# Eighteen Edits to a Minibinder for an AlpA Family Phage Regulatory Protein

The target is an AlpA family phage regulatory protein from Acidovorax.

Target sequence: MNHSPAFEGTLINRKTVQELTHKCPASIHNALNAKGPYFDPDFPRPIKLGMGRGNYWIEEEVRVWLAKQVALSRQPLRKGGAHN

Starting binder sequence: SSFLEEFAELFERFARRYKKYGFEAAFEYFKKLTALAEKGELSEELQELMEDLMDYAIDPDDDEETIEAFEEIIERLGKALKKAAKKAKKKKQ

Predicted starting complex, target first:
Amino acid sequence: MNHSPAFEGTLINRKTVQELTHKCPASIHNALNAKGPYFDPDFPRPIKLGMGRGNYWIEEEVRVWLAKQVALSRQPLRKGGAHN
Amino acid sequence: SSFLEEFAELFERFARRYKKYGFEAAFEYFKKLTALAEKGELSEELQELMEDLMDYAIDPDDDEETIEAFEEIIERLGKALKKAAKKAKKKKQ
Repeated sequence: MNHSPAFEGTLINRKTVQELTHKCPASIHNALNAKGPYFDPDFPRPIKLGMGRGNYWIEEEVRVWLAKQVALSRQPLRKGGAHN
Repeated sequence: SSFLEEFAELFERFARRYKKYGFEAAFEYFKKLTALAEKGELSEELQELMEDLMDYAIDPDDDEETIEAFEEIIERLGKALKKAAKKAKKKKQ
């Protein structure tokens, strides 16, 4: 009991996710909706803190997603290099 | 008056469709409401309620308590819009 794993990531809120991703609130909702036609299984899911119901994200997970989008966007469109 | 009227009409359409068919059926009205809220023309009270609405609508994995909180925000926003509309009409008299 002389150690606990510490969370070392940064938590960000909805407004910060919107700023980083350029997604509107509806687009964030659509990306998370597994039953919708715009579901993105790679988009980071929010977490809730304590007794609150506000949505927070781990900034590092959002950055990983952004890096994937940049990489997909820069792939040559040779034989169907689609991206989201 | 024109902005408040546009927002109130869209909100009424959102609320009616949400009540009848659920959030996904009302989604296009929700999207338009968030676009209008970003213009910064709402009163402080209306803006805060709209921000709360957006926060609760983000996670589609809703439990009953989250759904109840979301529906309370819808009700409070509807009441605040009706109050604002009455205030605007009295100023024109």

Every structure and every verdict on binding below was computed from predicted complexes; nothing was measured in a lab.

## D55Y, P60S and E65W

In simulations of the complex with the target, the variant with D to Y at position 55, P to S at position 60 and E to W at position 65 bound far less favorably than the template, which stayed in place. In the template, D55 on helix 3 formed a salt bridge with the target's R14, and its backbone hydrogen-bonded to N55. P60, in the following loop, packed against H29, L32 and N33, while E65 on helix 4 paired with R53. The variant gave no reliable pose, so its new contacts can't be read. Two of the replacements removed acids facing target arginines, a likely part of the problem, though the three can't be separated.

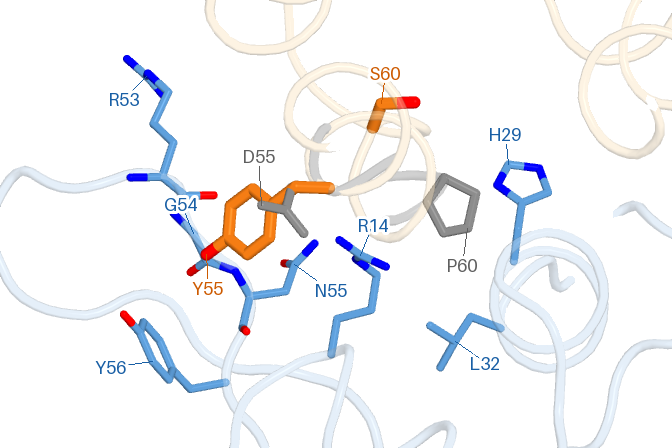
D55Y and P60S laid onto the earlier design's pose, with old side chains in gray, new ones in orange and target residues, including R14, H29 and N55, in blue. Only one of the repeated predictions is pictured each time, with dashes for its possible hydrogen bonds; the text counts only contacts that most of the models share.

## M54I

Swap in M to I at position 54 and the binder ends up, by prediction, a stronger binder. This variant became the template. Position 54 sits on helix 3, where both methionine and isoleucine packed against the target's R14 and P25. Elsewhere, the binder's I58 lost its packing on W57. The listed contacts therefore don't explain the gain; they show only that isoleucine filled the same role.

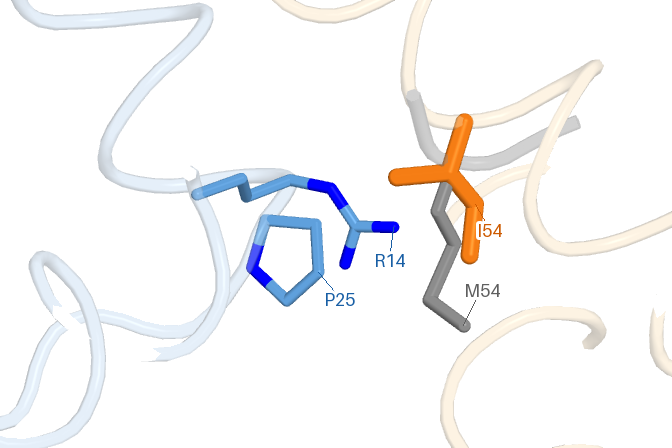
M54I beside target residues R14 and P25.

## F23V, E38M and A57V

As a result of F to V at position 23, E to M at position 38 and A to V at position 57, predicted affinity decreased sharply, and the template was kept. On helix 2, F23 had packed on the target's H29, and E38 had only grazed Q18 and P25. On helix 3, the backbone of A57 had hydrogen-bonded to H29. No trustworthy pose emerged for the variant. Valine offers less surface than phenylalanine at 23 and more bulk than alanine at 57, so either change could have disturbed the contacts with H29.

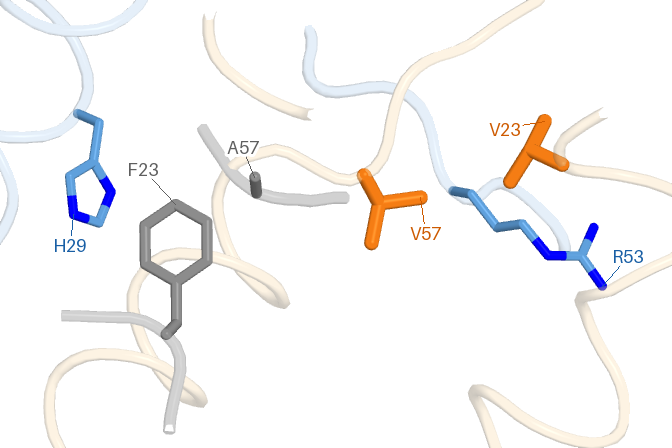
F23V and A57V, with target residues H29 and R53.

## Y56Q, A57L and P60S

With Y to Q at position 56, A to L at position 57 and P to S at position 60, the binder was predicted to hold the target much less firmly. The template carried on unchanged. Y56 had packed on the target's R53 from helix 3, A57 had supplied its backbone hydrogen bond to H29, and P60 had packed on H29, L32 and N33. The model settled on no dependable replacement for these contacts. Leucine is much larger than alanine, so crowding near H29 is one plausible cause among three.

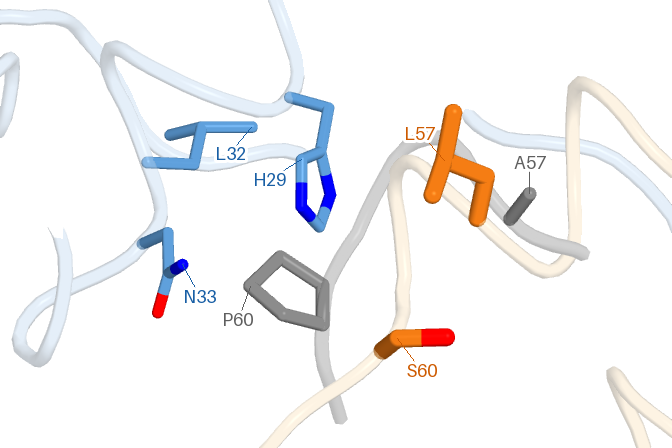
A57L and P60S, with target residues H29, L32 and N33.

## F27M, I58L and D59E

In simulations, the variant with F to M at position 27, I to L at position 58 and D to E at position 59 bound far less favorably than the template, which remained the reference. F27 on helix 2 had packed on the target's A26, H29 and N30. I58, at the end of helix 3, had covered R14, P25, I28 and N55. D59, in the loop, had paired with R45 and K48 and packed on P46. All three replacements kept the general character of the original, greasy for greasy and acid for acid, so character alone doesn't explain the loss. Shape may matter here, but without a reliable pose that stays a guess.

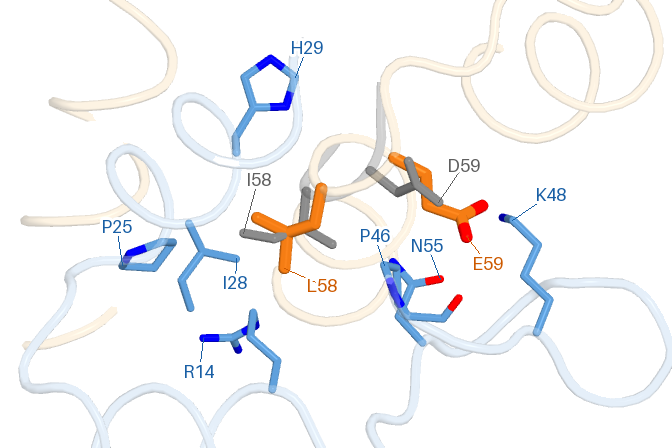
I58L and D59E among target residues R14, P25, I28, H29, P46, K48 and N55.

## Y56F, I58H and D59E

Swap in Y to F at position 56, I to H at position 58 and D to E at position 59 and the binder ends up, by prediction, a far weaker binder. The template held its place. The old Y56 packed on the target's R53, I58 packed on R14, P25, I28 and N55, and D59 reached R45, P46 and K48. The variant's own contacts could not be resolved. Histidine is more polar than isoleucine and poorly matched to a greasy patch such as P25 and I28, which may have contributed.

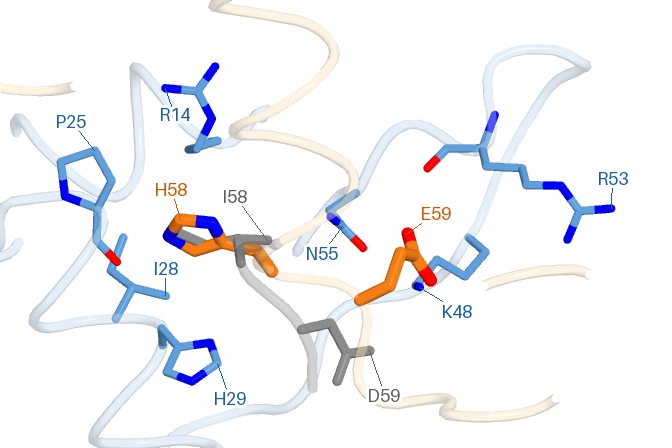
I58H and D59E laid onto the earlier design's pose, near target residues R14, P25, I28, H29 and K48.

## A57V

As a result of A to V at position 57, predicted affinity decreased sharply, so the template did not change. Here the replacement stood alone. A57 on helix 3 touched the target through its backbone, which hydrogen-bonded to H29, and no confident arrangement replaced that contact. Valine's extra bulk probably hinders the close approach that alanine allows. This result also suggests that A57V could account for much of the loss seen when it was combined with F23V and E38M.

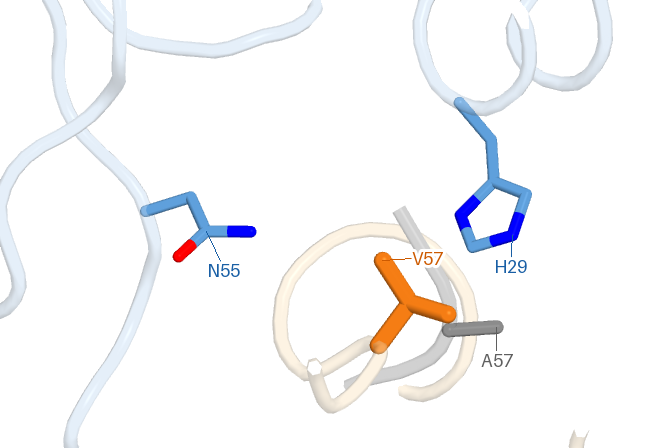
A57V, with target residues H29 and N55.

## F23H

With F to H at position 23, the binder was predicted to hold the target less firmly, a clear loss but not a collapse. The template stayed. F23 on helix 2 had packed on the target's H29; the new histidine made only slight contact with it. E24 next door lost its hydrogen bonds to H29 and N33, and Y56 lost its packing on R53. A new salt bridge between the binder's D61 and the target's R45 did not make up for this. Histidine is smaller and more polar than phenylalanine, which likely weakened the packing.

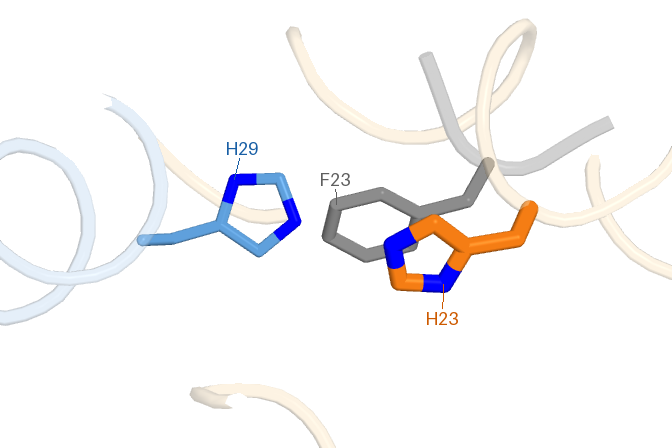
F23H beside target residue H29.

## E51T, I54L and E65P

In simulations, the variant with E to T at position 51, I to L at position 54 and E to P at position 65 bound far less favorably than the template, which went forward unaltered. E51 on helix 3 had formed salt bridges with the target's R14 and K15, I54 had packed on R14 and P25, and E65 on helix 4 no longer had a steady contact. The variant's pose was too uncertain to interpret. Threonine has no charge to offer R14 and K15, a probable cost, though the other two changes may share the blame.

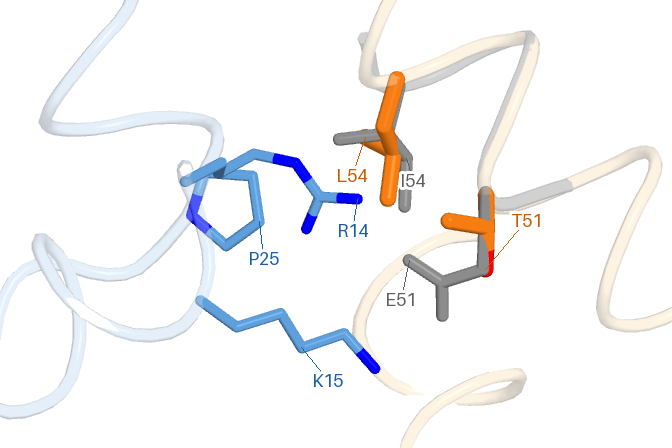
E51T and I54L laid onto the earlier design's pose, with target residues R14, K15 and P25.

## I54E, Y56F and D59H

Swap in I to E at position 54, Y to F at position 56 and D to H at position 59 and the binder ends up, by prediction, a far weaker binder. The template was retained. I54 had packed on the target's R14 and P25, Y56 on R53, and D59 had paired with R45 and K48. None of the new contacts could be trusted. Glutamate is charged and packs poorly against a proline, so I54E may have hurt even with R14 nearby.

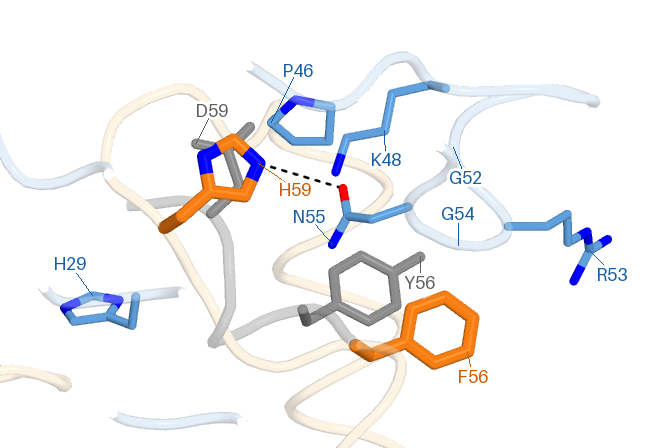
Y56F and D59H, with target residues including P46, K48 and R53.

## K31D, L53F and I73V

As a result of K to D at position 31, L to F at position 53 and I to V at position 73, predicted affinity increased, and this variant became the template. Position 31 on helix 2 packed on the target's A26 before and after. Positions 53 on helix 3 and 73 on helix 4 had no steady target contact in either version. The visible difference was at F30, which now packed on P25 and A26. That extra greasy contact may help, but which replacement brought it about is unclear.

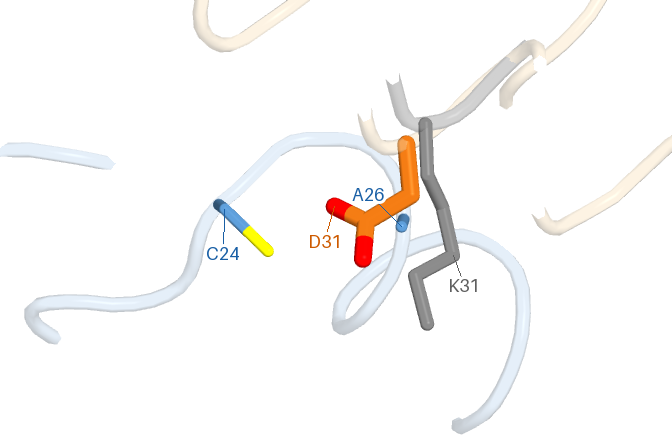
K31D, with target residues C24 and A26.

## K39S, T66E and K82R

With K to S at position 39, T to E at position 66 and K to R at position 82, the binder was predicted to hold the target about as firmly as before, and the template was not replaced. Positions 39 on helix 2 and 82 on helix 4 made no steady target contact. At 66, on helix 4, threonine's hydrogen bond to the target's R53 became a salt bridge from glutamate. I58 gained packing on W57, while P60 lost L32. One polar link to R53 replaced another, which may be why little changed.

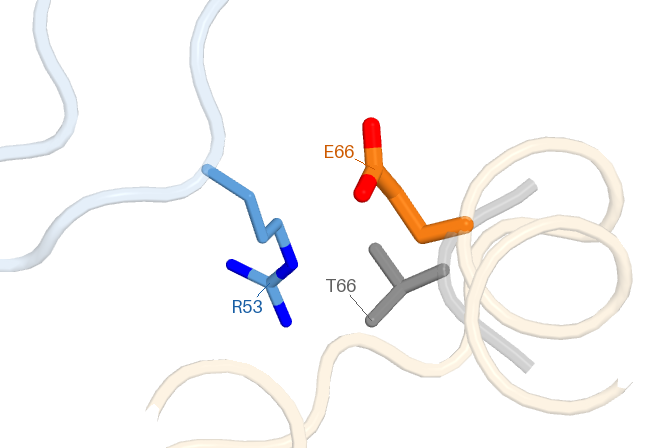
T66E beside target residue R53.

## F23H, E24A and T34E

In simulations, the variant with F to H at position 23, E to A at position 24 and T to E at position 34 bound far less favorably than the template, which kept its role. All three sit on helix 2. H23 exchanged packing on the target's H29 for a hydrogen bond to it. A24 gave up glutamate's hydrogen bonds to H29 and N33 and merely brushed K35. E34 still packed on P25, as threonine had. F27 lost A26 and N30, and D31 lost A26. Two new contacts, from the Y56 side chain to the backbone of G52 and from D63 to R53, were not enough. Alanine can't replace glutamate's side-chain hydrogen bonds, a likely contributor.

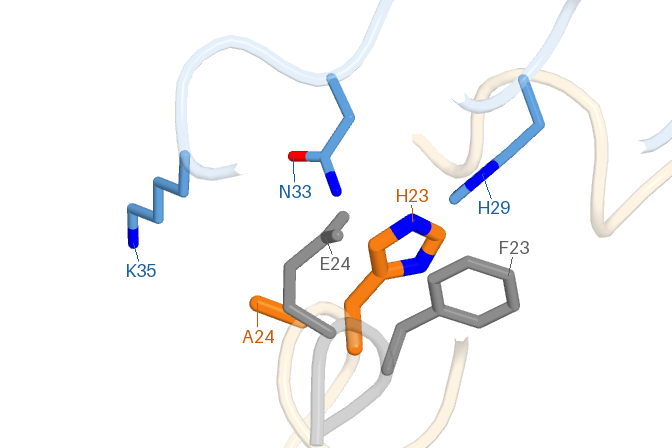
F23H and E24A, with the old binder laid onto the new pose, near target residues H29, N33 and K35.

## L49V, D59I and R76E

Swap in L to V at position 49, D to I at position 59 and R to E at position 76 and the binder ends up, by prediction, a stronger binder. It became the template. Position 49 on helix 3 touched nothing steadily in either version. In the loop, D59 gave up its salt bridge with the target's K48, and I59 packed on P46 and N55 instead. On helix 4, E76 formed a salt bridge with R53, where arginine had made no steady contact. D52 also engaged R53, and D55 packed on R14. Replacing a positive charge with a negative one near R53 is a sensible source of gain, though the trio was never split.

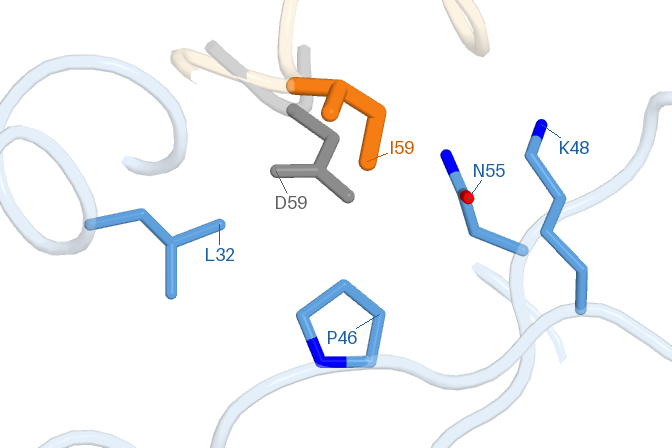
D59I, with target residues L32, P46, K48 and N55.

## I54R, D55Q and Y56D

As a result of I to R at position 54, D to Q at position 55 and Y to D at position 56, predicted affinity decreased sharply, leaving the template as it was. On helix 3, I54 had packed on the target's R14 and P25, D55 had bound R14 and N55 and packed on G54, and Y56 had packed on R53. No dependable pose showed what took their place. I54R put a positive charge near R14, and D55Q removed a negative one, so repulsion and a lost salt bridge are both plausible.

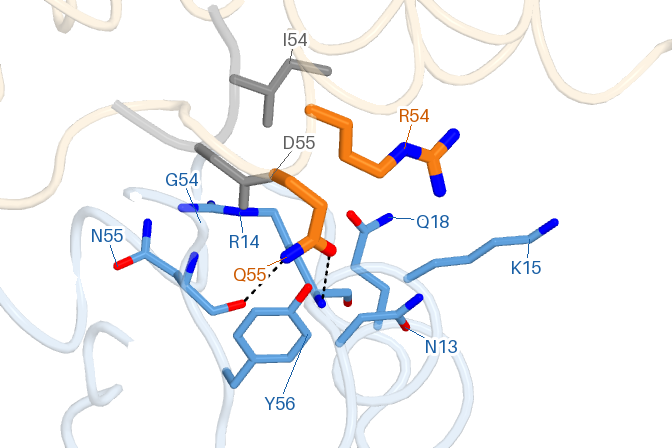
I54R and D55Q, with target residues including R14, K15, G54 and N55.

## D31V, I58A and P60Q

With D to V at position 31, I to A at position 58 and P to Q at position 60, the binder was predicted to hold the target much less firmly. The template stood. V31 barely met the target's A26. A58 kept only a backbone-to-backbone hydrogen bond with H29, losing isoleucine's packing on R14, P25, I28 and H29. Q60 lost P60's packing on L32 and N33 and just touched H29. D55 also lost contacts with R14, G54 and N55, while I59 gained W57. Alanine's small side chain probably left much of the surface around 58 uncovered.

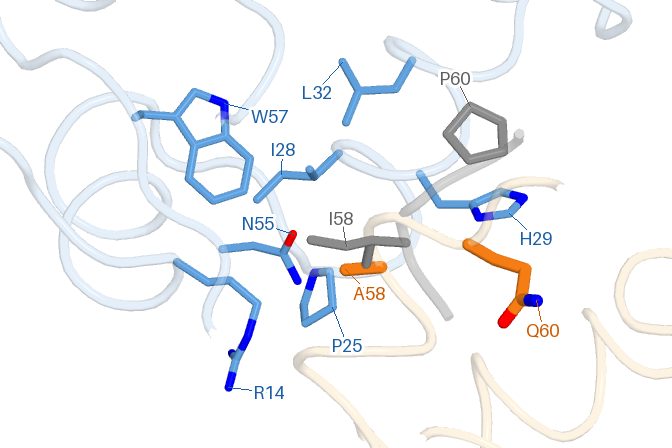
I58A and P60Q, with target residues including R14, P25, I28 and H29.

## K91A

In simulations, the variant with K to A at position 91 bound about as favorably as the template, which was left in place. Position 91 lies on helix 4 and had no steady target contact with either residue. That distance from the interface probably explains the small effect.

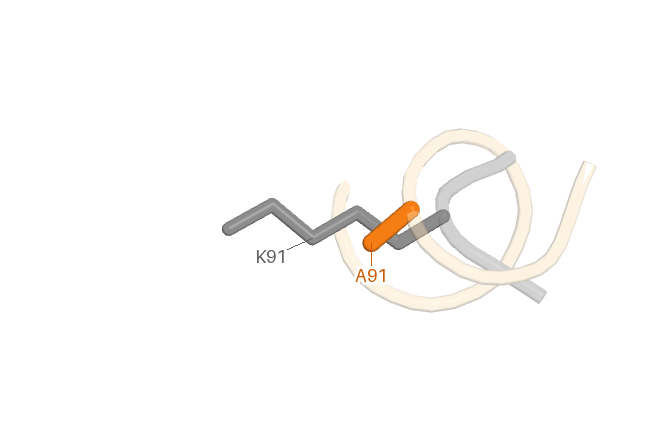
K91A, with no target residue close enough to be drawn.

## F27L, E51D and Y56M

Swap in F to L at position 27, E to D at position 51 and Y to M at position 56 and the binder ends up, by prediction, a stronger binder. This variant replaced the template. On helix 2, L27 kept the target's A26 and H29 but lost N30. On helix 3, D51 kept the salt bridges with R14 and K15, and M56 still packed on R53. E24 added packing on H29, while I58 lost I28. Each replacement preserved the main character of its contact, which fits a tolerated change but doesn't explain the improvement.

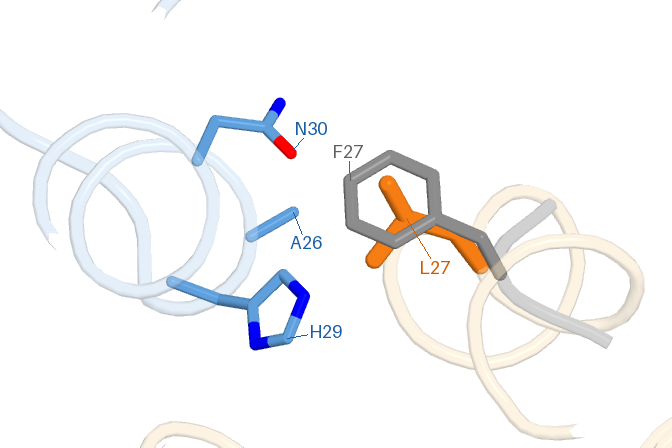
F27L, with target residues A26, H29 and N30.

## The best design

The variant with F27L, E51D and Y56M was the best overall, and its predicted binding was far better than the starting design's. It also carries M54I, K31D, L53F, I73V, L49V, D59I and R76E.

Final binder sequence: SSFLEEFAELFERFARRYKKYGFEAALEYFDKLTALAEKGELSEELQEVMDDFIDMAIIPDDDEETIEAFEEVIEELGKALKKAAKKAKKKKQ

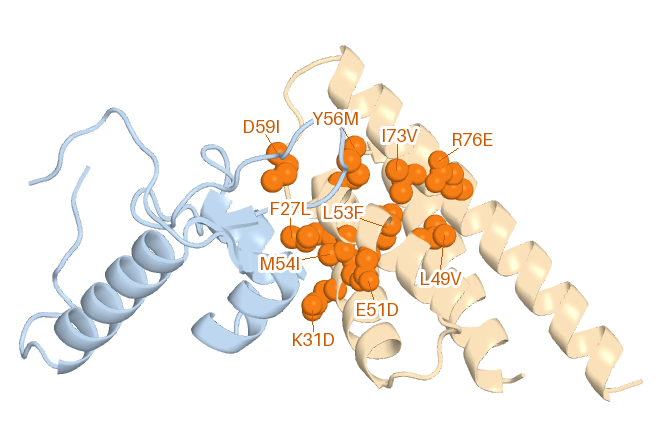
The whole final complex, with the target in pale blue, the binder in pale orange and the side chains that differ from the start as orange spheres.

## What this target wants from a binder

The predictions favor acids opposite the target's positive residues. D51 serves R14 and K15, D55 serves R14, and D52 and E76 serve R53. Losing the acid at 51 or 55 came with large predicted losses, though always alongside other changes.

Between those charges, the predictions favor greasy side chains: F23 and L27 against H29, F30 and I54 against P25, and I58 across R14, P25 and H29. Isoleucine at 54 has the firmest support, because M54I was tried alone. Leucine, histidine and alanine at 58 each appeared only in losing combinations. At 56, methionine packs on R53 in the best design, but its own contribution is unknown.

Position 57 calls for something small: valine alone was predicted to be very costly. Histidine at 23 alone was also predicted to weaken binding. P60 is best left as proline, and E24 as glutamate, though that advice rests on mixed variants. In the loop, isoleucine at 59 arrived with a gain, while glutamate and histidine there came with losses, again never in isolation. Far from the interface, as at 91, the predictions suggest there is little to win or lose.